The binder, a nanobody, covers a largely hydrophobic surface on the ribosomal silencing factor RsfS from Treponema. This surface takes in the N-terminal segment, a loop bearing isoleucine and tryptophan, and several strands.

Target sequence: MIENFDFYTPALELGKLLRDFKGENVVVLDLRDKNIWTDFFVVCTVTSAAHSAGLEKRVYEFLPEHNLEEYHTKRKSPDGDEWRLIDLGGIVVHLMSETARNFYSLEKIWFDSKNILED

Starting binder: QVQLAESGGGLVQAGGSLRLSCAASGRSFSDYAMGWFRQAPGKERDFVAGIRAKGGRTYYADSVKGRFTITRDNYKNTLYLQMDSLKPEDTAVYYCKGERLDMDTLQLIDVWGQGTLVTVSS

The two are predicted to dock like this:
């Protein structure tokens, strides 16, 4: 891996940010050796649509401070209010209700991935 | 979904150059992250180089850094690998791979080409 932009530090800081603003079960999955599509998933459980919208706003405020930009995807809300996705290229943020998180089971799908966010 | 076909392999002397192409047919090539992998005789398939679907970011295995260049042309639906300063250790079957995330299942969809042989003689 030779590329000039390191997504590791901002992925960790996003995980801490979401945890600080009461996101539940926040994980940062290291995908760098598992695929060529992205480097990290930052996954967070939200308790309501309002909570999800509030966390999404915090993520958007984070971006310019860390020289990140959102890549617009065809599907920003894959499951309505139950799951929101913010694609930052090397980081993909998932804001999911507990129901959606259990149903889609991101951690089980990516079972070889290390969670790099410390408790 | 896309289908992939590699070309441009062959025999080349050490220090020489080759350019591999990977032609994609089907839909949505621009949604795929693309990469090159290689498999030497008796070894596992190893990552060589990758290029993101968005932002054009490129990634290289340490063994090819500075010698190989990955590029893509979304208009021609073609992925390229420029290989310079070739070494006998680069001898392998080179495979083109496409990856995209299926947002309905959250699983990666992988597409592979059939491979093209590169032989680097001393």
């Amino acid at each position: 891996m030779i590329e000039n932009f390191d997504f590791y530090t901002p992925a960790l800081e996003l995980g801490k940010l979401l945890r600080d603003f009461k996101g539940e079960n926040v994980v940062v999955l290291d995908l760098r050796d598992k695929n060529i599509w992205t480097d990290f998933f930052v996954v967070c459980t939200v308790t309501s649509a309002a909570h999800s919208a509030g966390l999404e706003k915090r993520v958007y405020e984070f971006l310019p401070e860390h020289n990140l930009e959102e890549y617009h995807t065809k599907r920003k809300s894959p499951d309505g209010d139950e799951w929101r996705l913010i694609d930052l290229g090397g980081i993909v943020v998932h804001l999911m209700s507990e129901t959606a998180r259990n149903f889609y089971s991101l951690e089980k799908i990516w079972f070889d991935s290390k969670n790099i966010l410390e408790d | 979904q896309v289908q992939l076909a590699e070309s441009g392999g062959g025999l080349v002397q050490a220090g020489g150059s080759l350019r591999l192409s990977c032609a994609a047919s089907g839909r949505s090539f621009s949604d795929y992250a693309m990469g090159w992998f290689r498999q030497a005789p008796g070894k596992e398939r190893d990552f060589v180089a990758g290029i993101r679907a968005k932002g054009g970011r490129t990634y290289y295995a340490d063994s090819v850094k500075g010698r190989f260049t990955i590029t893509r042309d979304n208009y021609k639906n073609t992925l390229y690998l420029q290989m310079d300063s070739l070494k006998p250790e680069d001898t392998a079957v080179y495979y083109c791979k496409g990856e995209r995330l299926d947002m309905d299942t959250l699983q990666l969809i992988d597409v592979w080409g059939q491979g093209t042989l590169v032989t680097v003689s001393s």

Numbering is sequential along each chain, with no antibody scheme. Every structure and binding outcome here is computed, not measured. Each step is compared with the reference, the best design so far, which is initially the starting binder.

## Step 1: Arg57Phe

Against the target, the Arg57Phe variant is predicted to perform far better than the reference. In CDR2, arginine packs on target Phe5 and Phe7; phenylalanine also reaches Ile2 and Tyr71. An uncharged ring probably suits this greasy cluster better. Binder Gly56 gains a backbone hydrogen bond to target Ile2, although binder Lys54 loses its salt bridge to target Asp87. The variant becomes the reference.

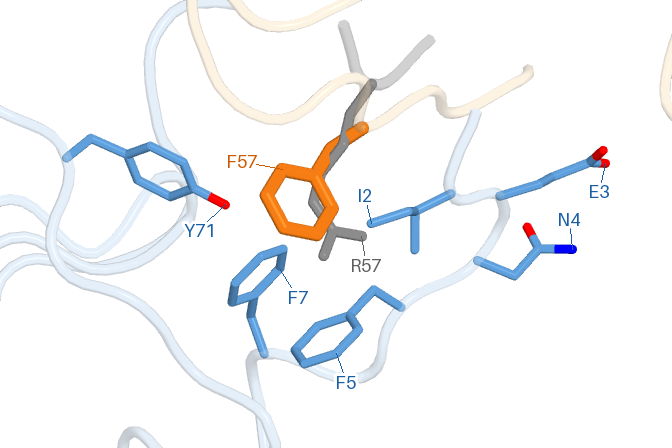
Binder Arg57Phe, with the old side chain gray, the new one orange, and target residues including Ile2, Phe5, Phe7 and Tyr71 blue. Here and below, any dashes link polar atoms that lie close in one sampled model; only those that persist from model to model count as bonds in the text.

## Step 2: Tyr59Asn/Asp104Tyr

The Tyr59Asn/Asp104Tyr form is predicted to perform worse than the reference. In CDR2, Tyr59 hydrogen-bonds to the backbone of target Ile36, while the shorter asparagine finds no lasting contact. In CDR3, Asp104 rests against target Lys76, whereas tyrosine only grazes target Arg75 and Tyr104. Losing either the bond or the negative charge could matter. Neither substitution is kept.

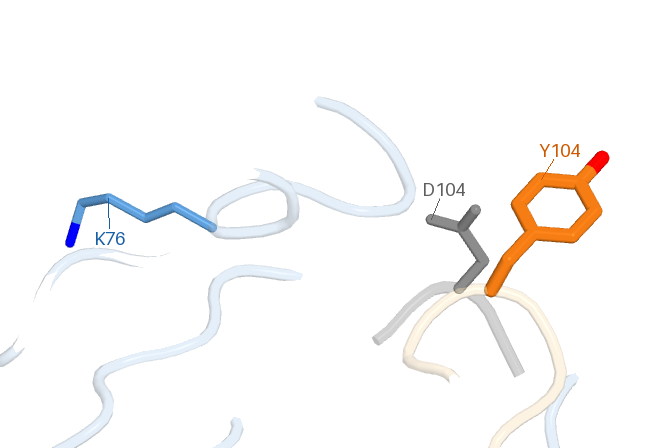
Binder Asp104Tyr beside target Lys76.

## Step 3: Gly55Pro

For Gly55Pro, the prediction is much reduced binding. This CDR2 glycine only brushes target Ile2 and Tyr71. Proline presses on Tyr71, but binder Phe57 loses that partner, and binder Gly56 and Thr58 lose their backbone hydrogen bonds to target Ile2. The loop may need glycine's small size or backbone freedom. Glycine stays.

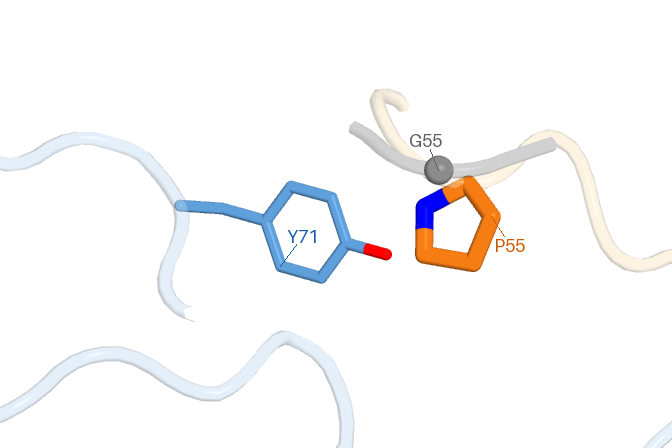
Binder Gly55Pro beside target Tyr71.

## Step 4: Arg52Leu/Leu101Phe

Arg52Leu/Leu101Phe improves predicted binding. In CDR2, Arg52 hydrogen-bonds to the target's Ile36 backbone, packs on Trp37 and Thr38, and forms a salt bridge with Asp39. Leucine trades all this for contact with target Gly89, while binder Tyr59 switches its hydrogen bond from target Ile36 to Asp39.

In CDR3, Leu101 touches target Trp37 and Phe41, whereas phenylalanine touches Trp37 and Trp110. Aromatic packing may help, but the substitutions cannot be credited separately. Both enter the reference.

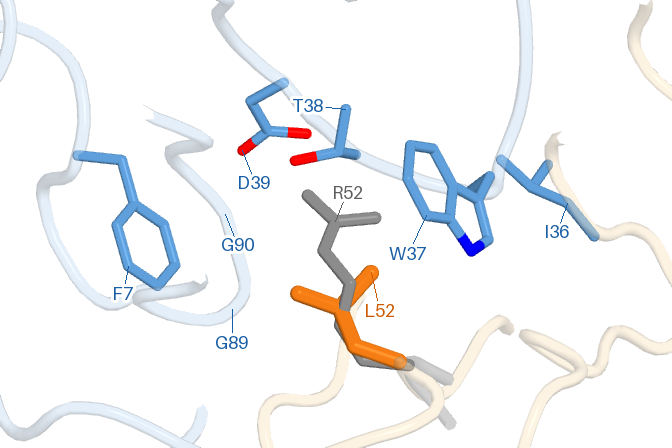
Binder Arg52Leu with target Ile36, Trp37, Thr38, Asp39 and Gly89.

## Step 5: Lys54Val

The Lys54Val variant is expected to perform worse than the reference. This CDR2 lysine lies against target Tyr71, and valine adds Glu69, Leu88 and Gly89. However, the binder shifts: Gly56 loses its hydrogen bond to target Ile2, and Phe57 leaves target Ile2 and Tyr71. The new contacts apparently fail to repay those losses. Lysine stays.

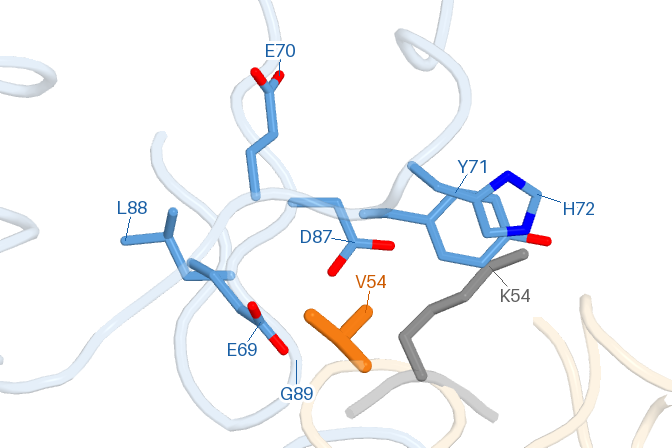
Binder Lys54Val with target Glu69, Tyr71, Leu88 and Gly89.

## Step 6: Phe57Tyr/Leu108Ala

Phe57Tyr/Leu108Ala is predicted to perform worse than the reference. Tyrosine keeps phenylalanine's partners and adds a hydrogen bond to target Tyr71. In CDR3, Leu108 packs on target Asn35, while alanine merely skims Trp37. The lost packing is a plausible cause, though this pair alone cannot establish it. The reference stands.

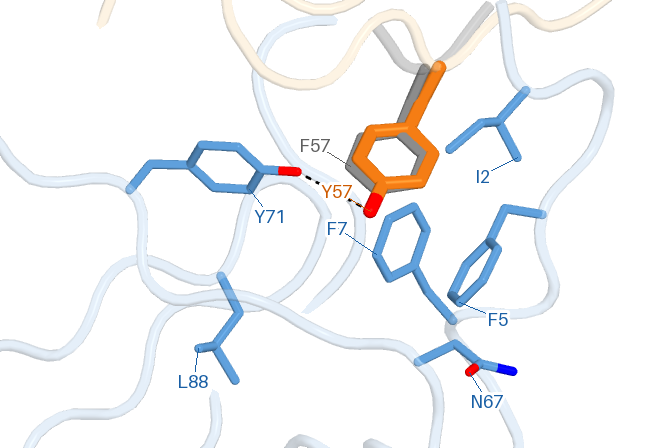
Binder Phe57Tyr with target Ile2, Phe5, Phe7 and Tyr71.

## Step 7: Gly56Lys/Glu99Thr

For Gly56Lys/Glu99Thr, the prediction is much reduced binding. Lysine keeps glycine's backbone bond to target Ile2 and also packs against it. In CDR3, Glu99 touches target Asn35 and Ile36 and hydrogen-bonds to the backbone of Ile36 and Trp37; threonine only packs on Trp37. It is probably too short to make those bonds, though replacing the glycine may also cost something. Both are discarded.

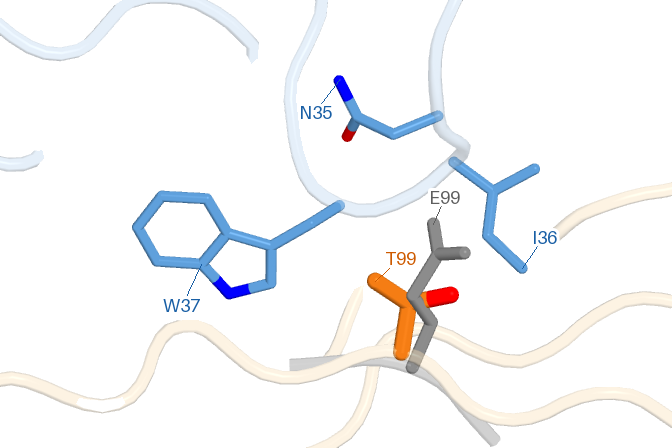
Binder Glu99Thr with target Asn35, Ile36 and Trp37.

## Step 8: Tyr59Trp/Arg100Lys

Tyr59Trp/Arg100Lys greatly weakens predicted binding. In the reference, Tyr59 packs against and hydrogen-bonds to target Asp39, while CDR3's Arg100 scarcely meets target Trp37. The variant cannot be placed reliably, so its contacts are unknown. Swapping a bonded hydroxyl for a bulkier ring seems the likelier problem. Neither is kept.

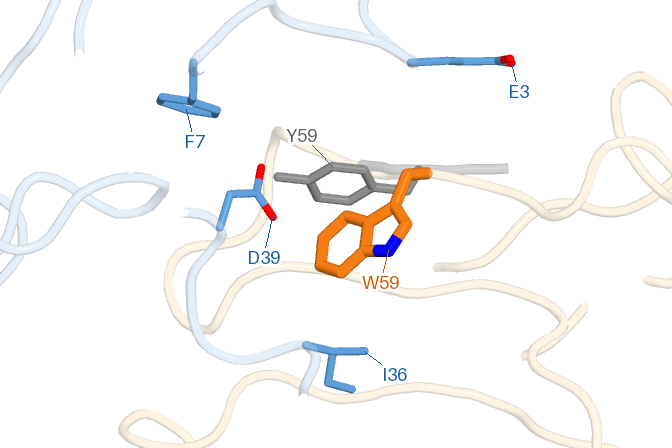
Binder Tyr59Trp with target Glu3, Phe7, Ile36 and Asp39.

## Step 9: Gly55Ala/Phe101Trp

The Gly55Ala/Phe101Trp variant is predicted to perform far worse than the reference. Tryptophan keeps phenylalanine's partners, target Trp37 and Trp110. Alanine, like proline earlier, packs on target Tyr71, and again the Gly56 bond to target Ile2 and the Phe57 contact with target Tyr71 disappear. The repeated pattern suggests that even a methyl group crowds position 55, without clearing the tryptophan. The reference stands.

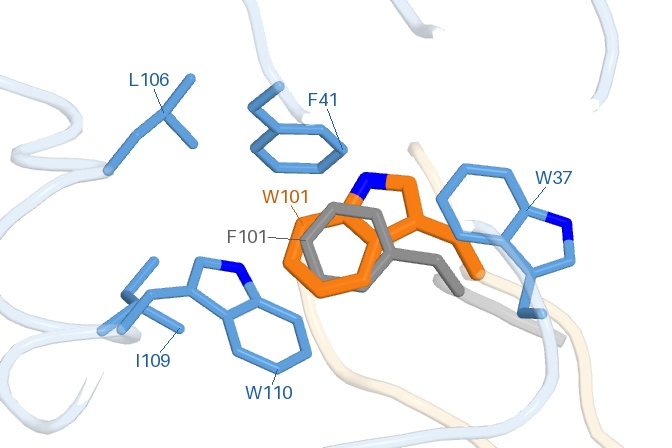
Binder Phe101Trp with target Trp37, Phe41, Leu106, Ile109 and Trp110.

## Step 10: Met103Tyr

The Met103Tyr form is expected to perform better than the reference. This CDR3 methionine packs on target Arg75, Trp83 and Leu85. Tyrosine keeps these and reaches His94, while binder Phe101 gains contact with target Leu106. A broad, rigid ring probably covers the strands more fully than a flexible chain. The variant becomes the reference.

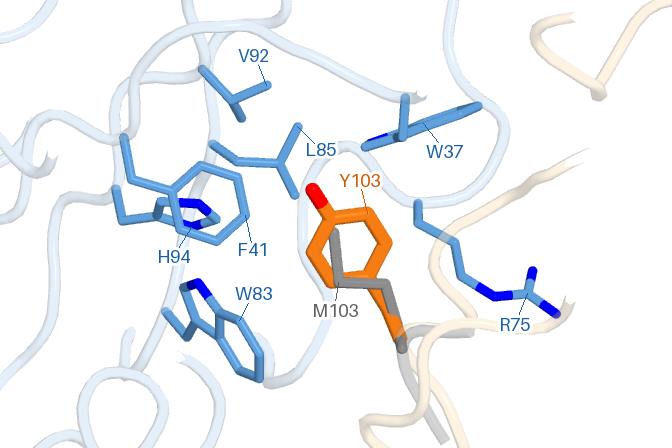
Binder Met103Tyr with target Arg75, Trp83, Leu85 and His94.

## Step 11: Phe57Leu

For Phe57Leu, the prediction is much reduced binding. Leucine retains target Phe7 but loses Ile2, Phe5 and Tyr71, and binder Gly56 loses its backbone bond to target Ile2. Hydrophobicity alone seems insufficient, since spanning this cluster appears to take a ring. Phenylalanine stays.

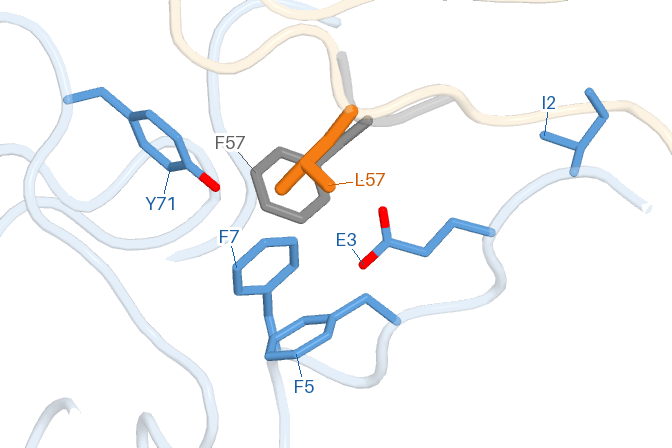
Binder Phe57Leu with target Ile2, Phe5, Phe7 and Tyr71.

## Step 12: Tyr103Pro

Tyr103Pro greatly weakens predicted binding. Proline touches target Arg75 and Pro78 but gives up Trp83, Leu85 and His94. Binder Phe101 also leaves target Leu106 and Trp110. Proline probably lacks the reach to cover the strands, and may also distort CDR3. Tyrosine stays.

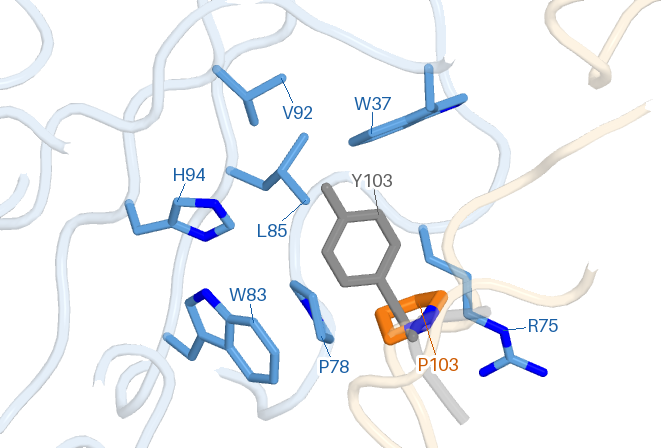
Binder Tyr103Pro with target Arg75, Pro78, Trp83, Leu85 and His94.

## Step 13: Phe57Arg/Phe101Met

The Phe57Arg/Phe101Met variant is predicted to perform far worse than the reference. It removes one ring from the target's N-terminal cluster and another from target Trp37, Leu106, Ile109 and Trp110. No dependable pose emerges. Step 1 suggests that arginine is costly here, but methionine's share is unknown. Both are discarded.

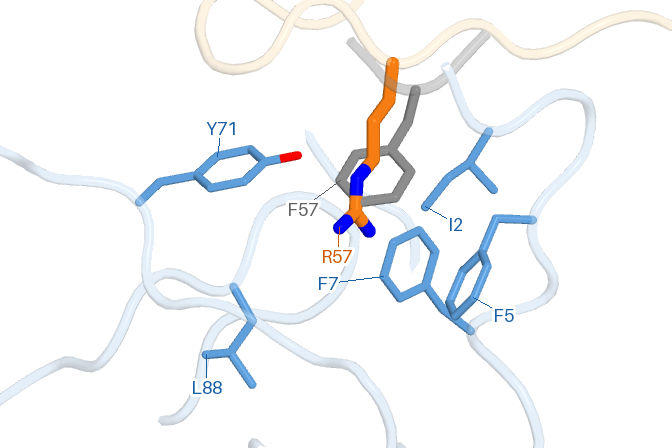
Binder Phe57Arg with target Ile2, Phe5, Phe7 and Tyr71.

## Step 14: Tyr103Ala

The Tyr103Ala form is expected to perform far worse than the reference. Alanine gives up tyrosine's packing and only brushes target Lys76 and Trp83. Binder Phe101 again leaves target Leu106 and Trp110, and binder Asp104 loses its salt bridge to target Arg75. Alanine lacks proline's backbone constraint, so missing bulk is the likely common cause. Tyrosine stays.

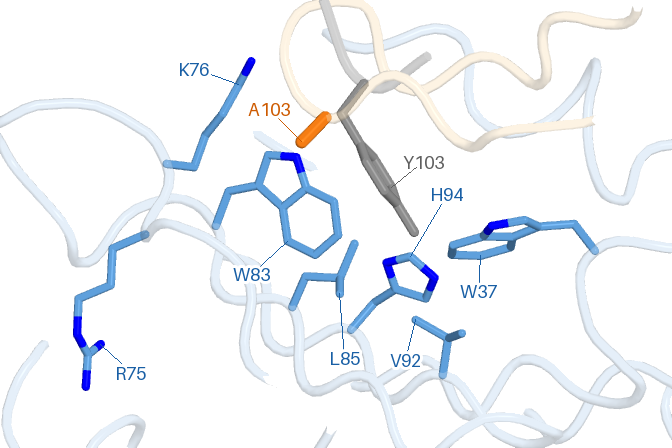
Binder Tyr103Ala with target Arg75, Lys76, Trp83, Leu85 and His94.

## Step 15: Arg100Ile

For Arg100Ile, the prediction is essentially unchanged binding. Both side chains rest on target Trp37, so the positive charge appears dispensable. This tolerance fits Tyr59Trp being the problem in step 8, although lysine is never tested alone. The reference keeps arginine.

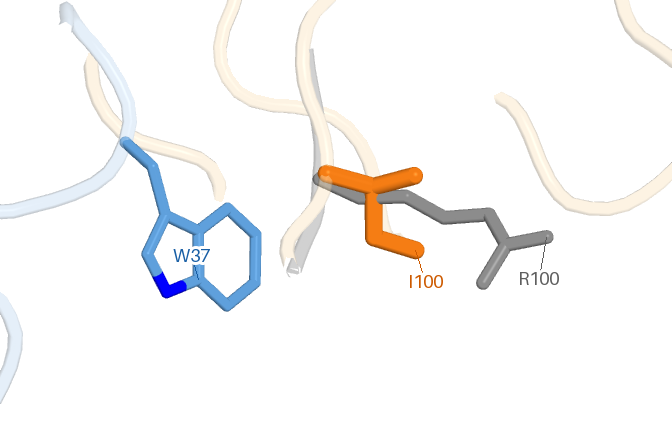
Binder Arg100Ile beside target Trp37.

## Step 16: Glu99Ile

Glu99Ile greatly weakens predicted binding. The variant has no trustworthy pose in which to read contacts. Isoleucine's side chain cannot accept hydrogen bonds, so the likely loss is glutamate's hold on the backbone of target Ile36 and Trp37, as with threonine in step 7. Glutamate stays.

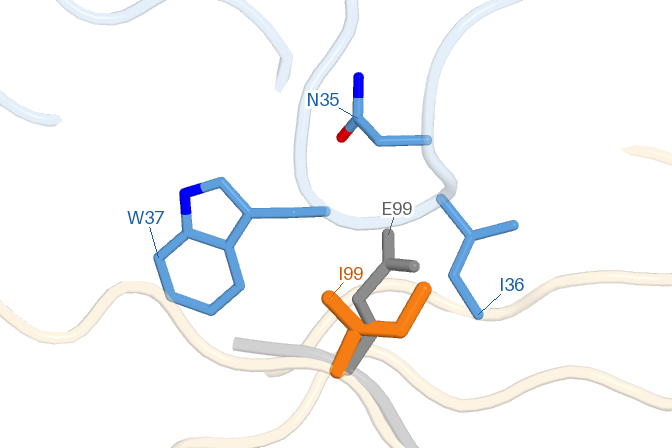
Binder Glu99Ile, overlaid on the reference's pose, with target Asn35, Ile36 and Trp37.

## Step 17: Phe57Tyr

The Phe57Tyr variant is predicted to perform on par with the reference. The ring keeps target Ile2, Phe5, Phe7 and Tyr71, and the added hydrogen bond to Tyr71 brings no evident gain. This points to Leu108Ala as the liability in step 6, although that design still had Met103. Phenylalanine stays.

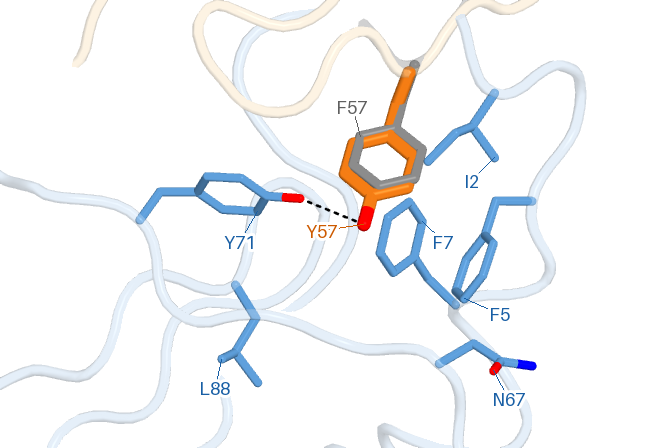
Binder Phe57Tyr with target Ile2, Phe5, Phe7 and Tyr71.

## What the target wants

The best design is the one from step 10, carrying Arg52Leu/Arg57Phe/Leu101Phe/Met103Tyr. It has a confidently modelled interface and is predicted to bind far better than the starting binder.

Final binder: QVQLAESGGGLVQAGGSLRLSCAASGRSFSDYAMGWFRQAPGKERDFVAGILAKGGFTYYADSVKGRFTITRDNYKNTLYLQMDSLKPEDTAVYYCKGERFDYDTLQLIDVWGQGTLVTVSS

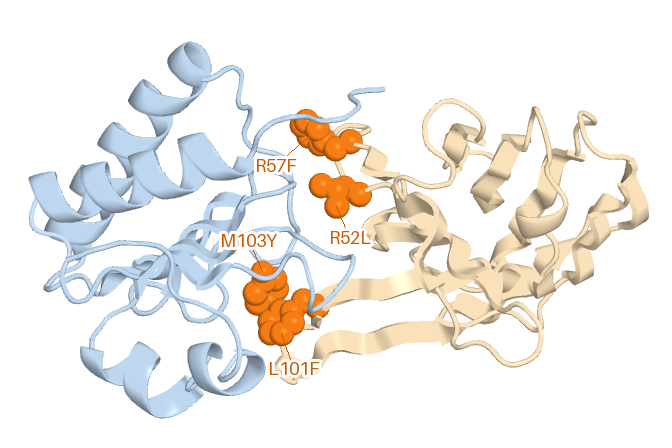
The final complex, with the target pale blue, the binder pale orange, and side chains that differ from the start as orange spheres.

The predictions favor aromatic rings on the target's hydrophobic patches. Binder position 57 wants phenylalanine or tyrosine against target Ile2, Phe5, Phe7 and Tyr71, and position 103 wants a large side chain, with tyrosine the best tried, across target Arg75, Trp83, Leu85 and His94. Binder Phe101 fits among target Trp37, Leu106, Ile109 and Trp110, though its benefit is inseparable from that of Leu52.

They also favor keeping binder Glu99 for the target's Ile36 and Trp37 backbone, and Gly55 and Lys54, which appear to preserve CDR2's backbone pairing with target Ile2. Support for binder Tyr59, Asp104 and Leu108 comes only from paired substitutions, while position 100 tolerates isoleucine.

The choices to avoid are leucine or arginine at 57, small residues at 103, short branched ones at 99, and added bulk at 55. Extra contacts are a poor guide when they displace the ones already holding the binder in place.